Side-chain changes in a nanobody against a tetratricopeptide repeat protein

The target is a tetratricopeptide repeat-containing protein from Actinomycetes.

Target sequence: MTNDATYMMDGSTAVARMLHRMGRWDEALALLPTDAVAERAEILVDRHWWRLDGAAAAEEAVSALQPSDPVLAGFLSAQIRYTRLLFSLDPLPEDFQRAREDFTTATADPRLTGWATFWLGVLADNIDKDPDAAKTAYRQALGHAQEHGDALLESYAVRHIGAHLLERDREQGIAQLRRSYHLRASLGARPQTAAAALTLAGELPPGAETDQLREISGLTARELQLTWLLRAL

Starting nanobody, numbered sequentially along the chain: QVQLQESGGGLVQAGGSLRLSCAASGSRSNWIGMTWYRQAPGKQREWVATMYDDGEKSYASSVEGRFTLSRDNAKNTVYLQMNSLKPEDTAVYYCNLLYLGFGYWGQGTQVTVSS

Predicted structure:
């Protein structure tokens, strides 16, 4: 469910997970049975994050999950709240407090500890203006990722650690941004790779490398309709 | 390596106006979403208004119709014109620049609205 790659899966479910990783959300949904409630919620919340549309469908999917897995539903609901906060999509007064509460609850669930810790980090960083709490959370999430072999989580953690390093150790900051890009590319995480390419291009001198990174980012963002990435191009 | 500086705060009577400025310096990204937040003493920070890179604007319902965003690209500055100020608008106002999931913060400017 949440990055456990050791499970044996049937061919249809395995293909759906690969399509989801690649940013092919609609095709992944088409392969899932109607009663794959957790998988559908994860895909719809992720699609909403990248495209900034479909909030109602994501919220309905999370509500459908609530009775069977309230901790995962809370975790996904908190991601919807964070999306409203970060992108100014008419955020509700309670969004910050409820997102923080639900991510905190999720840290106690072994399936979610690393990711929930990471999301508390970006909430502290981007919404609460608390970079010290954010850095602590990113280091903890990185440790969880390395302990459990979660390369996607590692790529998120080092992206944000790298961003914080740019001011005082630019060489190491760029090295962490490059690591994030390569981890995402090796995993076939196409939306994340496109975002990392553009992030990296923004920190390197103009030239052939930055031209290629921007081209890769643009091609992928247009193919997958990555709304907030297209706005940055 | 982006630095943000807010200015334009102060003391004003209810019904009055202020114009806040957020000036960006240093390296610039291809996408610059600049957002105003405010924080009253003992309260959580709240979203006020966002200027997107394409010039689109969004406002919290509590300020819509009273606050107006504008932009001077030559000065890398976003402005928040605050009209019809109320005592509940009293807060420290912060600007934030979002670049590909990472936010840069200014130091804040105090706005005090007396009744």
């Amino acid at each position: 469910m949440t990055n456990d790659a050791t499970y044996m899966m049937d061919g249809s479910t395995a293909v759906a997970r690969m399509l989801h990783r690649m940013g092919r959300w609609d095709e992944a949904l088409a392969l899932l049975p109607t009663d794959a409630v957790a998988e559908r919620a994860e895909i719809l919340v992720d699609r909403h994050w990248w495209r900034l549309d479909g909030a109602a469908a994501a919220e309905e999917a999370v509500s459908a999950l609530q009775p069977s897995d309230p901790v995962l539903a809370g975790f996904l609901s908190a991601q919807i709240r964070y999306t409203r906060l970060l992108f100014s999509l008419d955020p509700l007064p309670e969004d910050f407090q409820r997102a923080r509460e639900d991510f905190t609850t999720a840290t106690a669930d072994p399936r979610l500890t690393g990711w929930a810790t990471f999301w508390l980090g970006v909430l502290a960083d981007n919404i609460d203006k608390d970079p010290d709490a954010a850095k602590t959370a990113y280091r903890q999430a990185l440790g969880h990722a390395q302990e459990h072999g979660d390369a996607l989580l590692e790529s998120y953690a080092v992206r944000h650690i790298g961003a914080h390093l740019l001011e005082r150790d630019r060489e190491q900051g760029i090295a962490q941004l490059r690591r994030s890009y390569h981890l995402r590319a090796s995993l076939g995480a196409r939306p994340q790779t496109a975002a990392a390419a553009l992030t990296l291009a923004g920190e390197l001198p103009p030239g052939a490398e930055t031209d290629q990174l921007r081209e890769i980012s643009g091609l992928t963002a247009r193919e997958l309709q990555l709304t907030w990435l297209l706005r940055a191009l | 390596q982006v630095q943000l500086q807010e200015s334009g705060g102060g003391l004003v009577q209810a019904g009055g106006s202020l114009r806040l400025s957020c000036a960006a310096s240093g390296s610039r990204s291809n996408w610059i979403g600049m957002t105003w937040y405010r924080q009253a003493p003992g309260k959580q920070r709240e979203w006020v208004a966002t200027m997107y890179d394409d010039g689109e604007k969004s406002y919290a319902s509590s300020v819509e119709g009273r606050f107006t965003l504008s932009r001077d690209n030559a000065k890398n500055t976003v402005y928040l014109q605050m009209n019809s100020l109320k005592p509940e608008d009293t807060a420290v106002y912060y600007c934030n620049l979002l670049y590909l999931g990472f936010g840069y913060w200014g130091q804040g400017t105090q706005v005090t609205v007396s009744s």

All structures and judgments of binding here come from prediction, and none has been measured.

The first step changes the binder's leucine 100 to histidine, in the CDR3 loop. Leu100 rests against the target's Leu198, Thr199 and Trp228, and its backbone hydrogen-bonds to Arg159. By the model, the variant is far less likely to bind, so the starting design remains the running best. The nanobody can no longer be placed reliably, leaving no new contacts to examine. A rigid, polar ring may fit poorly into this largely nonpolar site.

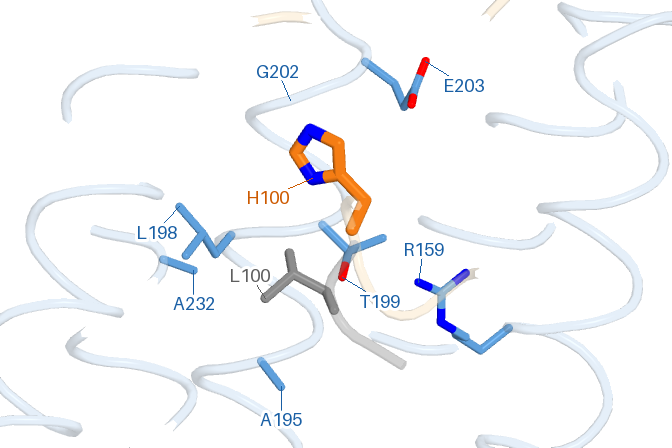
Leucine 100 to histidine, overlaid on the earlier pose, with the old side chain in gray, the new one in orange, and target residues including Arg159, Leu198 and Thr199 in blue. In every panel, a dashed line is a polar contact in that particular model; the text follows the consensus of the predictions, so the two can differ.

The next step makes four CDR3 changes: leucine 98 to phenylalanine, tyrosine 99 to methionine, leucine 100 to isoleucine and glycine 101 to isoleucine. Leu98 lies against the target's Leu86 and Phe87, Tyr99 grazes Arg159, Leu198 and Gly202, Leu100 sits as before, and the Gly101 backbone hydrogen-bonds to Asn126. Binding becomes much less likely in the model, and the set is dropped. No dependable arrangement of the complex emerges. Added bulk and branching may distort the loop, but no single change can be blamed.

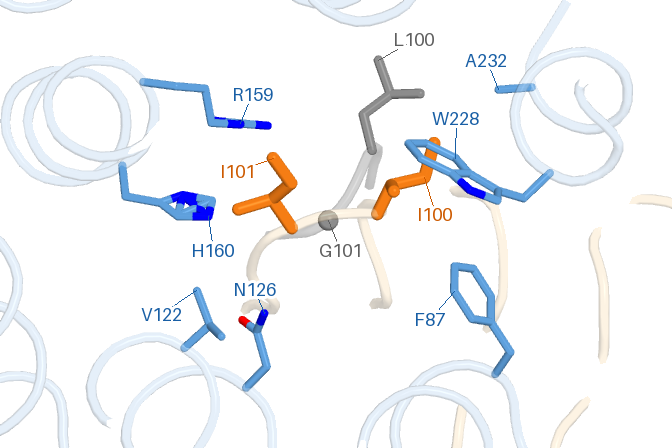
Leucine 100 to isoleucine and glycine 101 to isoleucine, overlaid on the earlier pose, near the target's Phe87, Asn126, Arg159 and Trp228.

In CDR2, serine 58 to arginine replaces a residue that only brushes the target's Ser88. The model finds this design more likely to bind, and it becomes the running best. Arg58 forms a salt bridge with the target's Asp90. The gain probably comes from a long, positive side chain reaching a carboxylate too distant for serine.

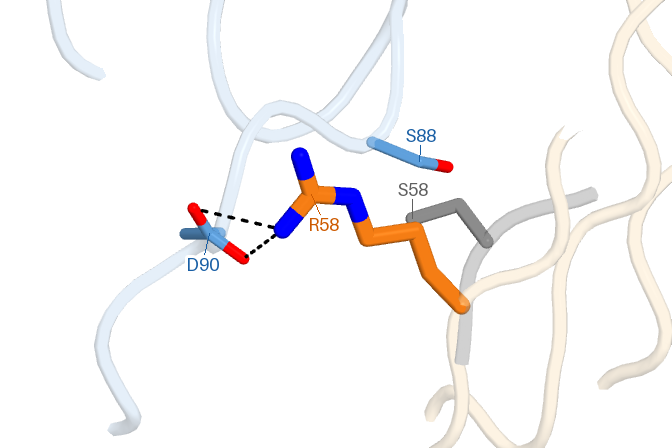
Serine 58 to arginine, with the target's Ser88 and Asp90.

Glycine 101 to serine adds a side chain where the binder has offered just a backbone hydrogen bond to the target's Asn126. The predicted likelihood of binding stays about the same, and glycine is retained. Ser101 keeps that bond and meets the target's Trp49 and Trp228, while neighboring Leu100 loses its backbone bond to the target's Arg159. Gain and loss may cancel.

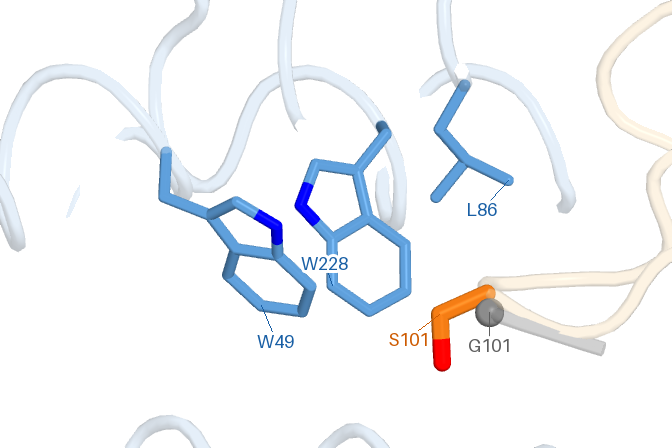
Glycine 101 to serine, with the target's Trp49, Leu86 and Trp228.

Aspartate 53 to glutamate lengthens a CDR2 residue that leans on the target's Arg231. By the model, the variant is about as likely to bind as the running best, which stands. Glu53 makes only faint contact with Arg231, and a salt bridge between the binder's Arg28 and the target's Glu203 disappears. The same charge on a longer arm seems to offer nothing here.

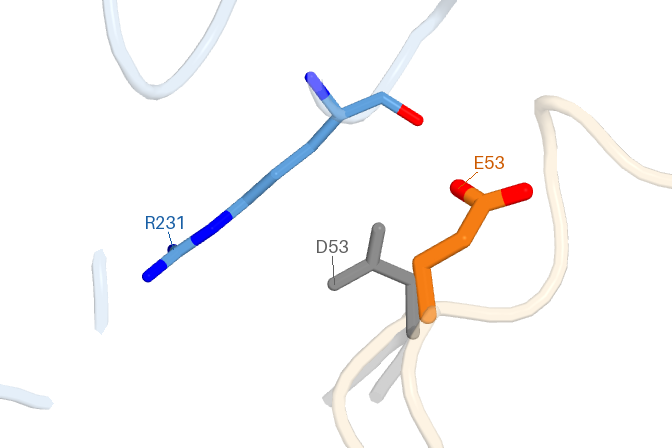
Aspartate 53 to glutamate, beside the target's Arg231.

Leucine 100 to alanine shortens a residue that, in the running best, touches the target's Leu198, Thr199 and Ala232 and bonds through its backbone to Arg159. The model rates this design far less likely to bind, and leucine stays. Its position on the target is uncertain. A lone methyl group presumably gives up leucine's nonpolar contact and supplies nothing in exchange.

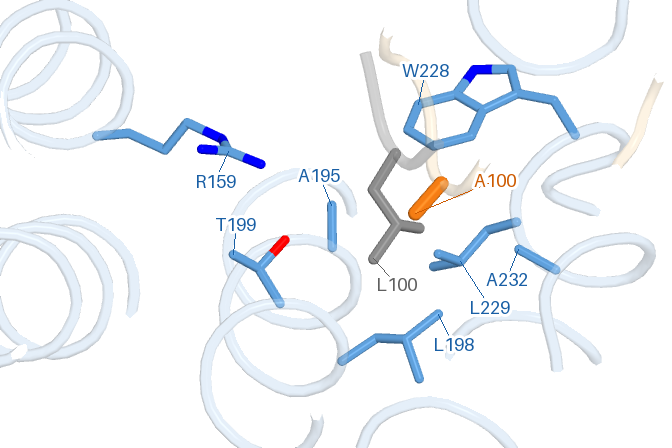
Leucine 100 to alanine, with the target's Leu198, Thr199, Trp228 and Ala232.

At the base of CDR3, asparagine 96 to aspartate puts a charge on a residue in light contact with the target's Asn126. Predicted binding is much less likely, and the change is discarded. Asp96 does gain a salt bridge to the target's Lys129, as the binder's Asp54 does to Arg231. However, the binder's Arg45 leaves Lys129, its Arg28 loses the bridge to Glu203, and its Asn30 loses a hydrogen bond to the Ala232 backbone. These losses, perhaps with the cost of partly burying a charge, may outweigh the new pairings.

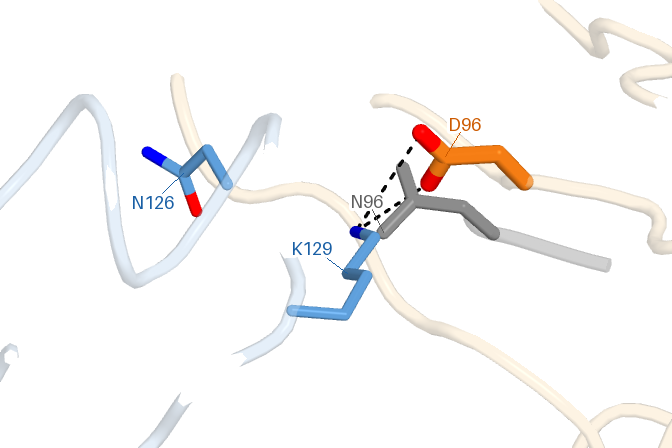
Asparagine 96 to aspartate, with the target's Asn126 and Lys129.

The following step, leucine 100 to tyrosine, brings an aromatic ring to where leucine meets the target's Leu198, Thr199 and Ala232. This design is far less likely to bind, by the model, and is set aside. The prediction settles on no trustworthy complex. Taken with histidine, the result suggests that the site accommodates rings poorly.

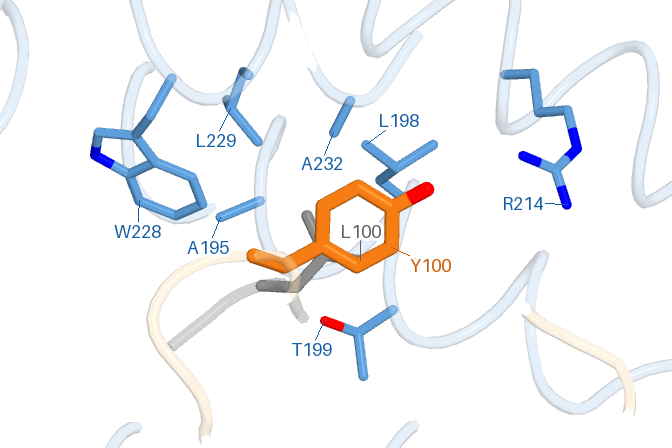
Leucine 100 to tyrosine, with the target's Leu198, Thr199, Arg214 and Trp228.

Tyrosine 99 to valine trims a large CDR3 residue that merely skims the target's Arg159 and Leu198. The modelled likelihood of binding rises, and Val99 joins Arg58 in the running best. The Val99 backbone hydrogen-bonds to Arg159, and the binder's Asn30 settles against Leu198, although its Leu100 parts from Ala232. Since the new bond comes from the main chain, valine probably helps by letting the loop seat differently.

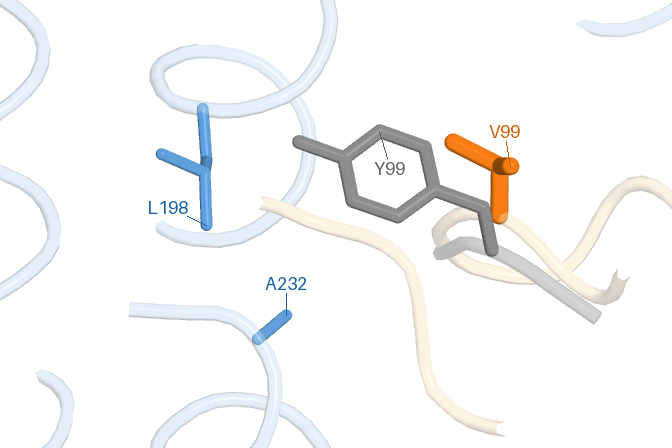
Tyrosine 99 to valine, with the target's Leu198 and Ala232.

With Val99 in place, leucine 100 to tyrosine is tried again. Leucine here contacts the target's Leu198, Thr199 and Trp228 and retains its backbone bond to Arg159. Once more the model makes binding far less likely, and the running best is unchanged. The variant has no reliable placement, so a smaller neighbor apparently does not make room for the ring.

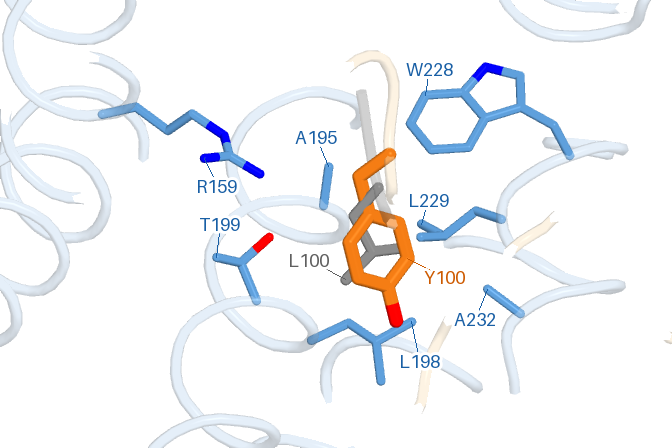
Leucine 100 to tyrosine in the Val99 design, with the target's Arg159, Leu198, Thr199 and Trp228.

Leucine 100 to threonine puts a small, branched, polar residue into those same contacts with the target's Arg159, Leu198, Thr199 and Trp228. The result is more likely to bind, by the model, and is carried forward. Thr100 preserves the backbone bond and still touches Leu198 and Trp228, while its hydroxyl hydrogen-bonds to Arg159 and Thr199. The binder's Ser27 also gains a bond to the target's Gly202 backbone. Threonine seems to repay its smaller surface by pairing with the site's polar groups, which alanine cannot do and the rings may be too bulky to manage.

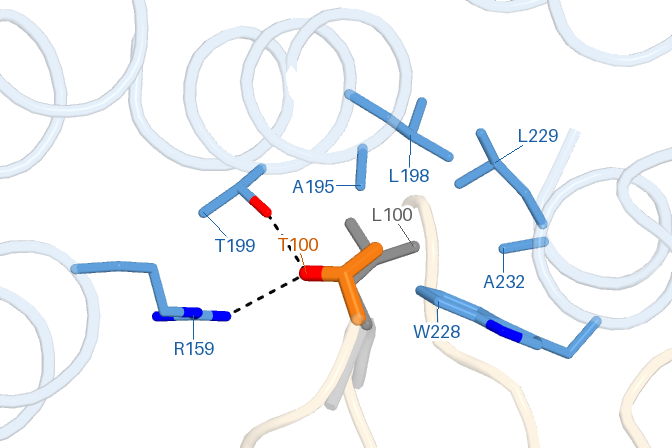
Leucine 100 to threonine, with the target's Arg159, Leu198, Thr199 and Trp228.

Another step combines isoleucine 32 to valine and glycine 33 to serine in CDR1 with aspartate 53 to serine and glycine 101 to leucine. Ile32 lies against the target's Trp228, Gly33 has no lasting partner, Asp53 now just grazes Arg231, and the Gly101 backbone bonds to Asn126. Together the changes make binding more likely in the model, and all four enter the running best.

Leu101 keeps the backbone bond and nestles against the target's Trp49, Phe87 and Trp228, while Ser53 hydrogen-bonds to the Arg231 backbone. Val32 stays on Trp228, and Ser33 remains unengaged. The binder's Ser27 loses its bond to Gly202, and its Thr100 loses touch with Trp228. Covering aromatic surface with leucine is a plausible source of the gain, but its share cannot be separated from the others.

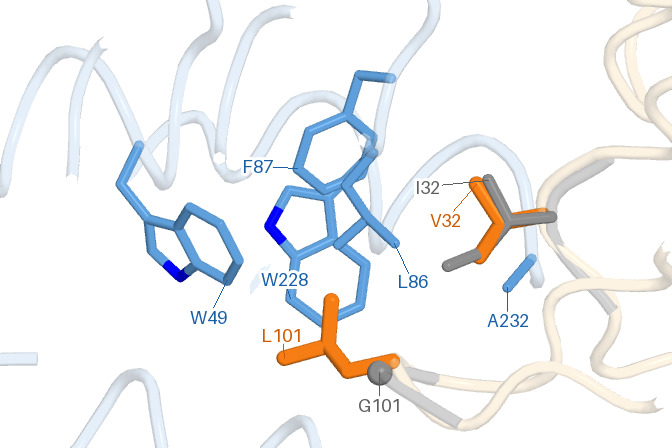
Glycine 101 to leucine and isoleucine 32 to valine, with the target's Trp49, Phe87 and Trp228.

Next come serine 29 to glutamate, asparagine 30 to isoleucine, asparagine 96 to tyrosine and threonine 100 to glycine. In CDR1, Ser29 hydrogen-bonds to the target's Arg214 and Asn30 to the Leu198 backbone. In CDR3, Asn96 brushes the target's Asn126, and Thr100 holds Arg159, Leu198 and Thr199. The model judges the combination much less likely to bind, and none of it is kept.

Glu29 ends up near the target's like-charged Glu203, and the binder's Arg28 near the target's Arg170. Ile30 and Gly100 hardly reach the target, although Tyr96 bonds to its Leu86 backbone. The binder's Val32 shifts from Trp228 to Arg231 and Ala232, and its Arg45 releases Asp128 and Lys129. Lost hydrogen bonds and charge repulsion could both contribute.

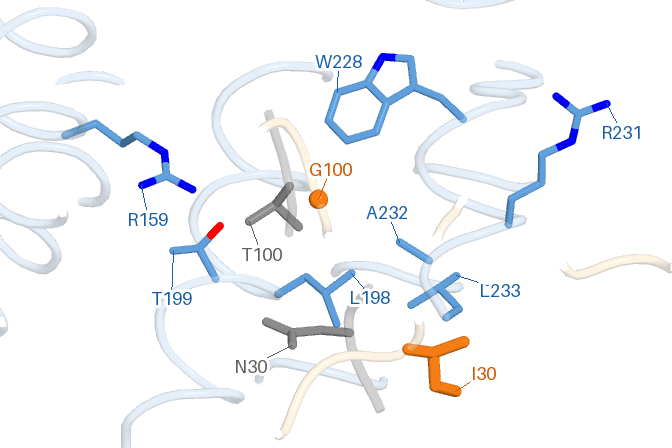
Threonine 100 to glycine and asparagine 30 to isoleucine, with the target's Arg159, Leu198, Thr199 and Arg231.

A further step changes threonine 35 to serine, threonine 50 to lysine, leucine 101 to phenylalanine and phenylalanine 102 to leucine. Thr35 in CDR1 skims the target's Ser88, and Thr50 in CDR2 hydrogen-bonds to it. Leu101 sits among the target's Trp49, Phe87 and Trp228, and Phe102 covers Ala163 and His164. By the model, binding is far less likely, so the running best holds.

Lys50 trades the Ser88 bond for one to the target's Leu86 backbone. Phe101 keeps the target's Trp49 but leaves Phe87 and Trp228 for residues including Tyr82, Phe118 and Trp119, and Leu102 moves to Asp125 and His160. The loop may be pushed out of its seat despite these new contacts, though the responsible change is not isolated.

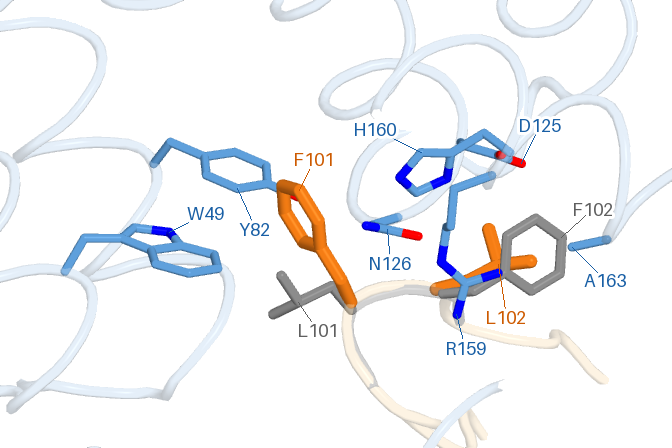
Leucine 101 to phenylalanine and phenylalanine 102 to leucine, with the target's Trp49, Tyr82, His160 and Ala163.

Tyrosine 52 to phenylalanine removes the hydroxyl from a CDR2 residue that hydrogen-bonds to the target's Phe87 backbone and lies along Arg231. The model sees little difference in the likelihood of binding, and tyrosine stays. Phe52 loses the bond but keeps Arg231, while the binder's Arg45 gains a salt bridge to the target's Asp128. Either the hydroxyl matters little or the new bridge may compensate.

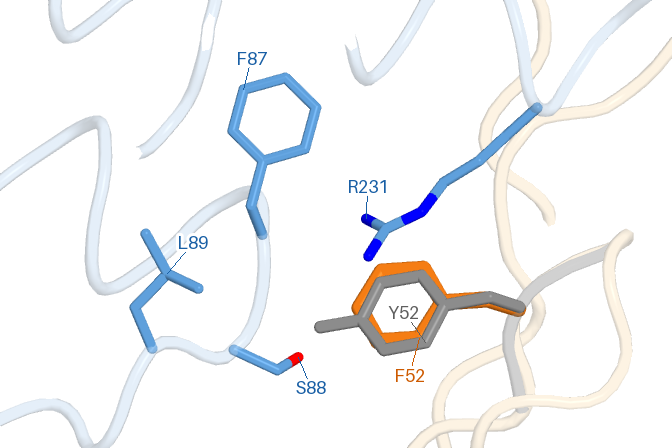
Tyrosine 52 to phenylalanine, with the target's Phe87, Ser88 and Arg231.

The best design overall carries Val32, Ser33, Ser53, Arg58, Val99, Thr100 and Leu101. By the model, it is far more likely to bind than the starting nanobody, and its interface is predicted with confidence.

Final sequence: QVQLQESGGGLVQAGGSLRLSCAASGSRSNWVSMTWYRQAPGKQREWVATMYSDGEKRYASSVEGRFTLSRDNAKNTVYLQMNSLKPEDTAVYYCNLLVTLFGYWGQGTQVTVSS

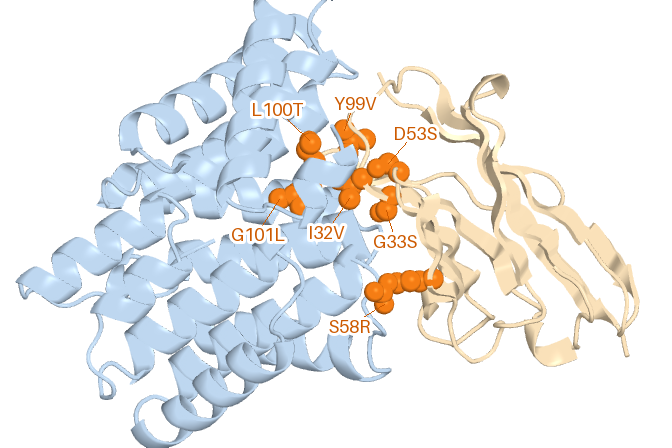
The whole final complex, with the target in pale blue, the binder in pale orange and the side chains that differ from the start as orange spheres.

The predictions favor a binder whose CDR3 backbone hydrogen-bonds to the target's Arg159 and Asn126. Along that loop they favor nonpolar side chains, with Leu98 on the target's Leu86 and Phe87, Leu101 among Trp49, Phe87 and Trp228, and Phe102 on Ala163 and His164, though the evidence for these comes from grouped changes. Binder position 99 does better with compact valine than with tyrosine. Position 100 accepts leucine but prefers threonine, which offers both nonpolar contact and hydrogen bonds.

Around that loop, the favored design uses small polar residues at 29 and 30 to bond with the target's Arg214 and Leu198. Its Trp47 and Thr50 hold the target's Ser88, and its framework Arg45, Tyr94 and Trp105 gather around Lys129. The target's Arg231 is met by a ring at binder position 52, serine at 53 and acidic residues at 54 and 56. Arginine at 58 helps when introduced, although its salt bridge is not among the final design's main contacts.

The predictions disfavor histidine, tyrosine or alanine at binder position 100 and aspartate at 96, along with combinations that bring like charges together or displace the CDR3 side chains. A new salt bridge or a broader contact does not by itself make predicted binding more likely, particularly when existing contacts are given up for it.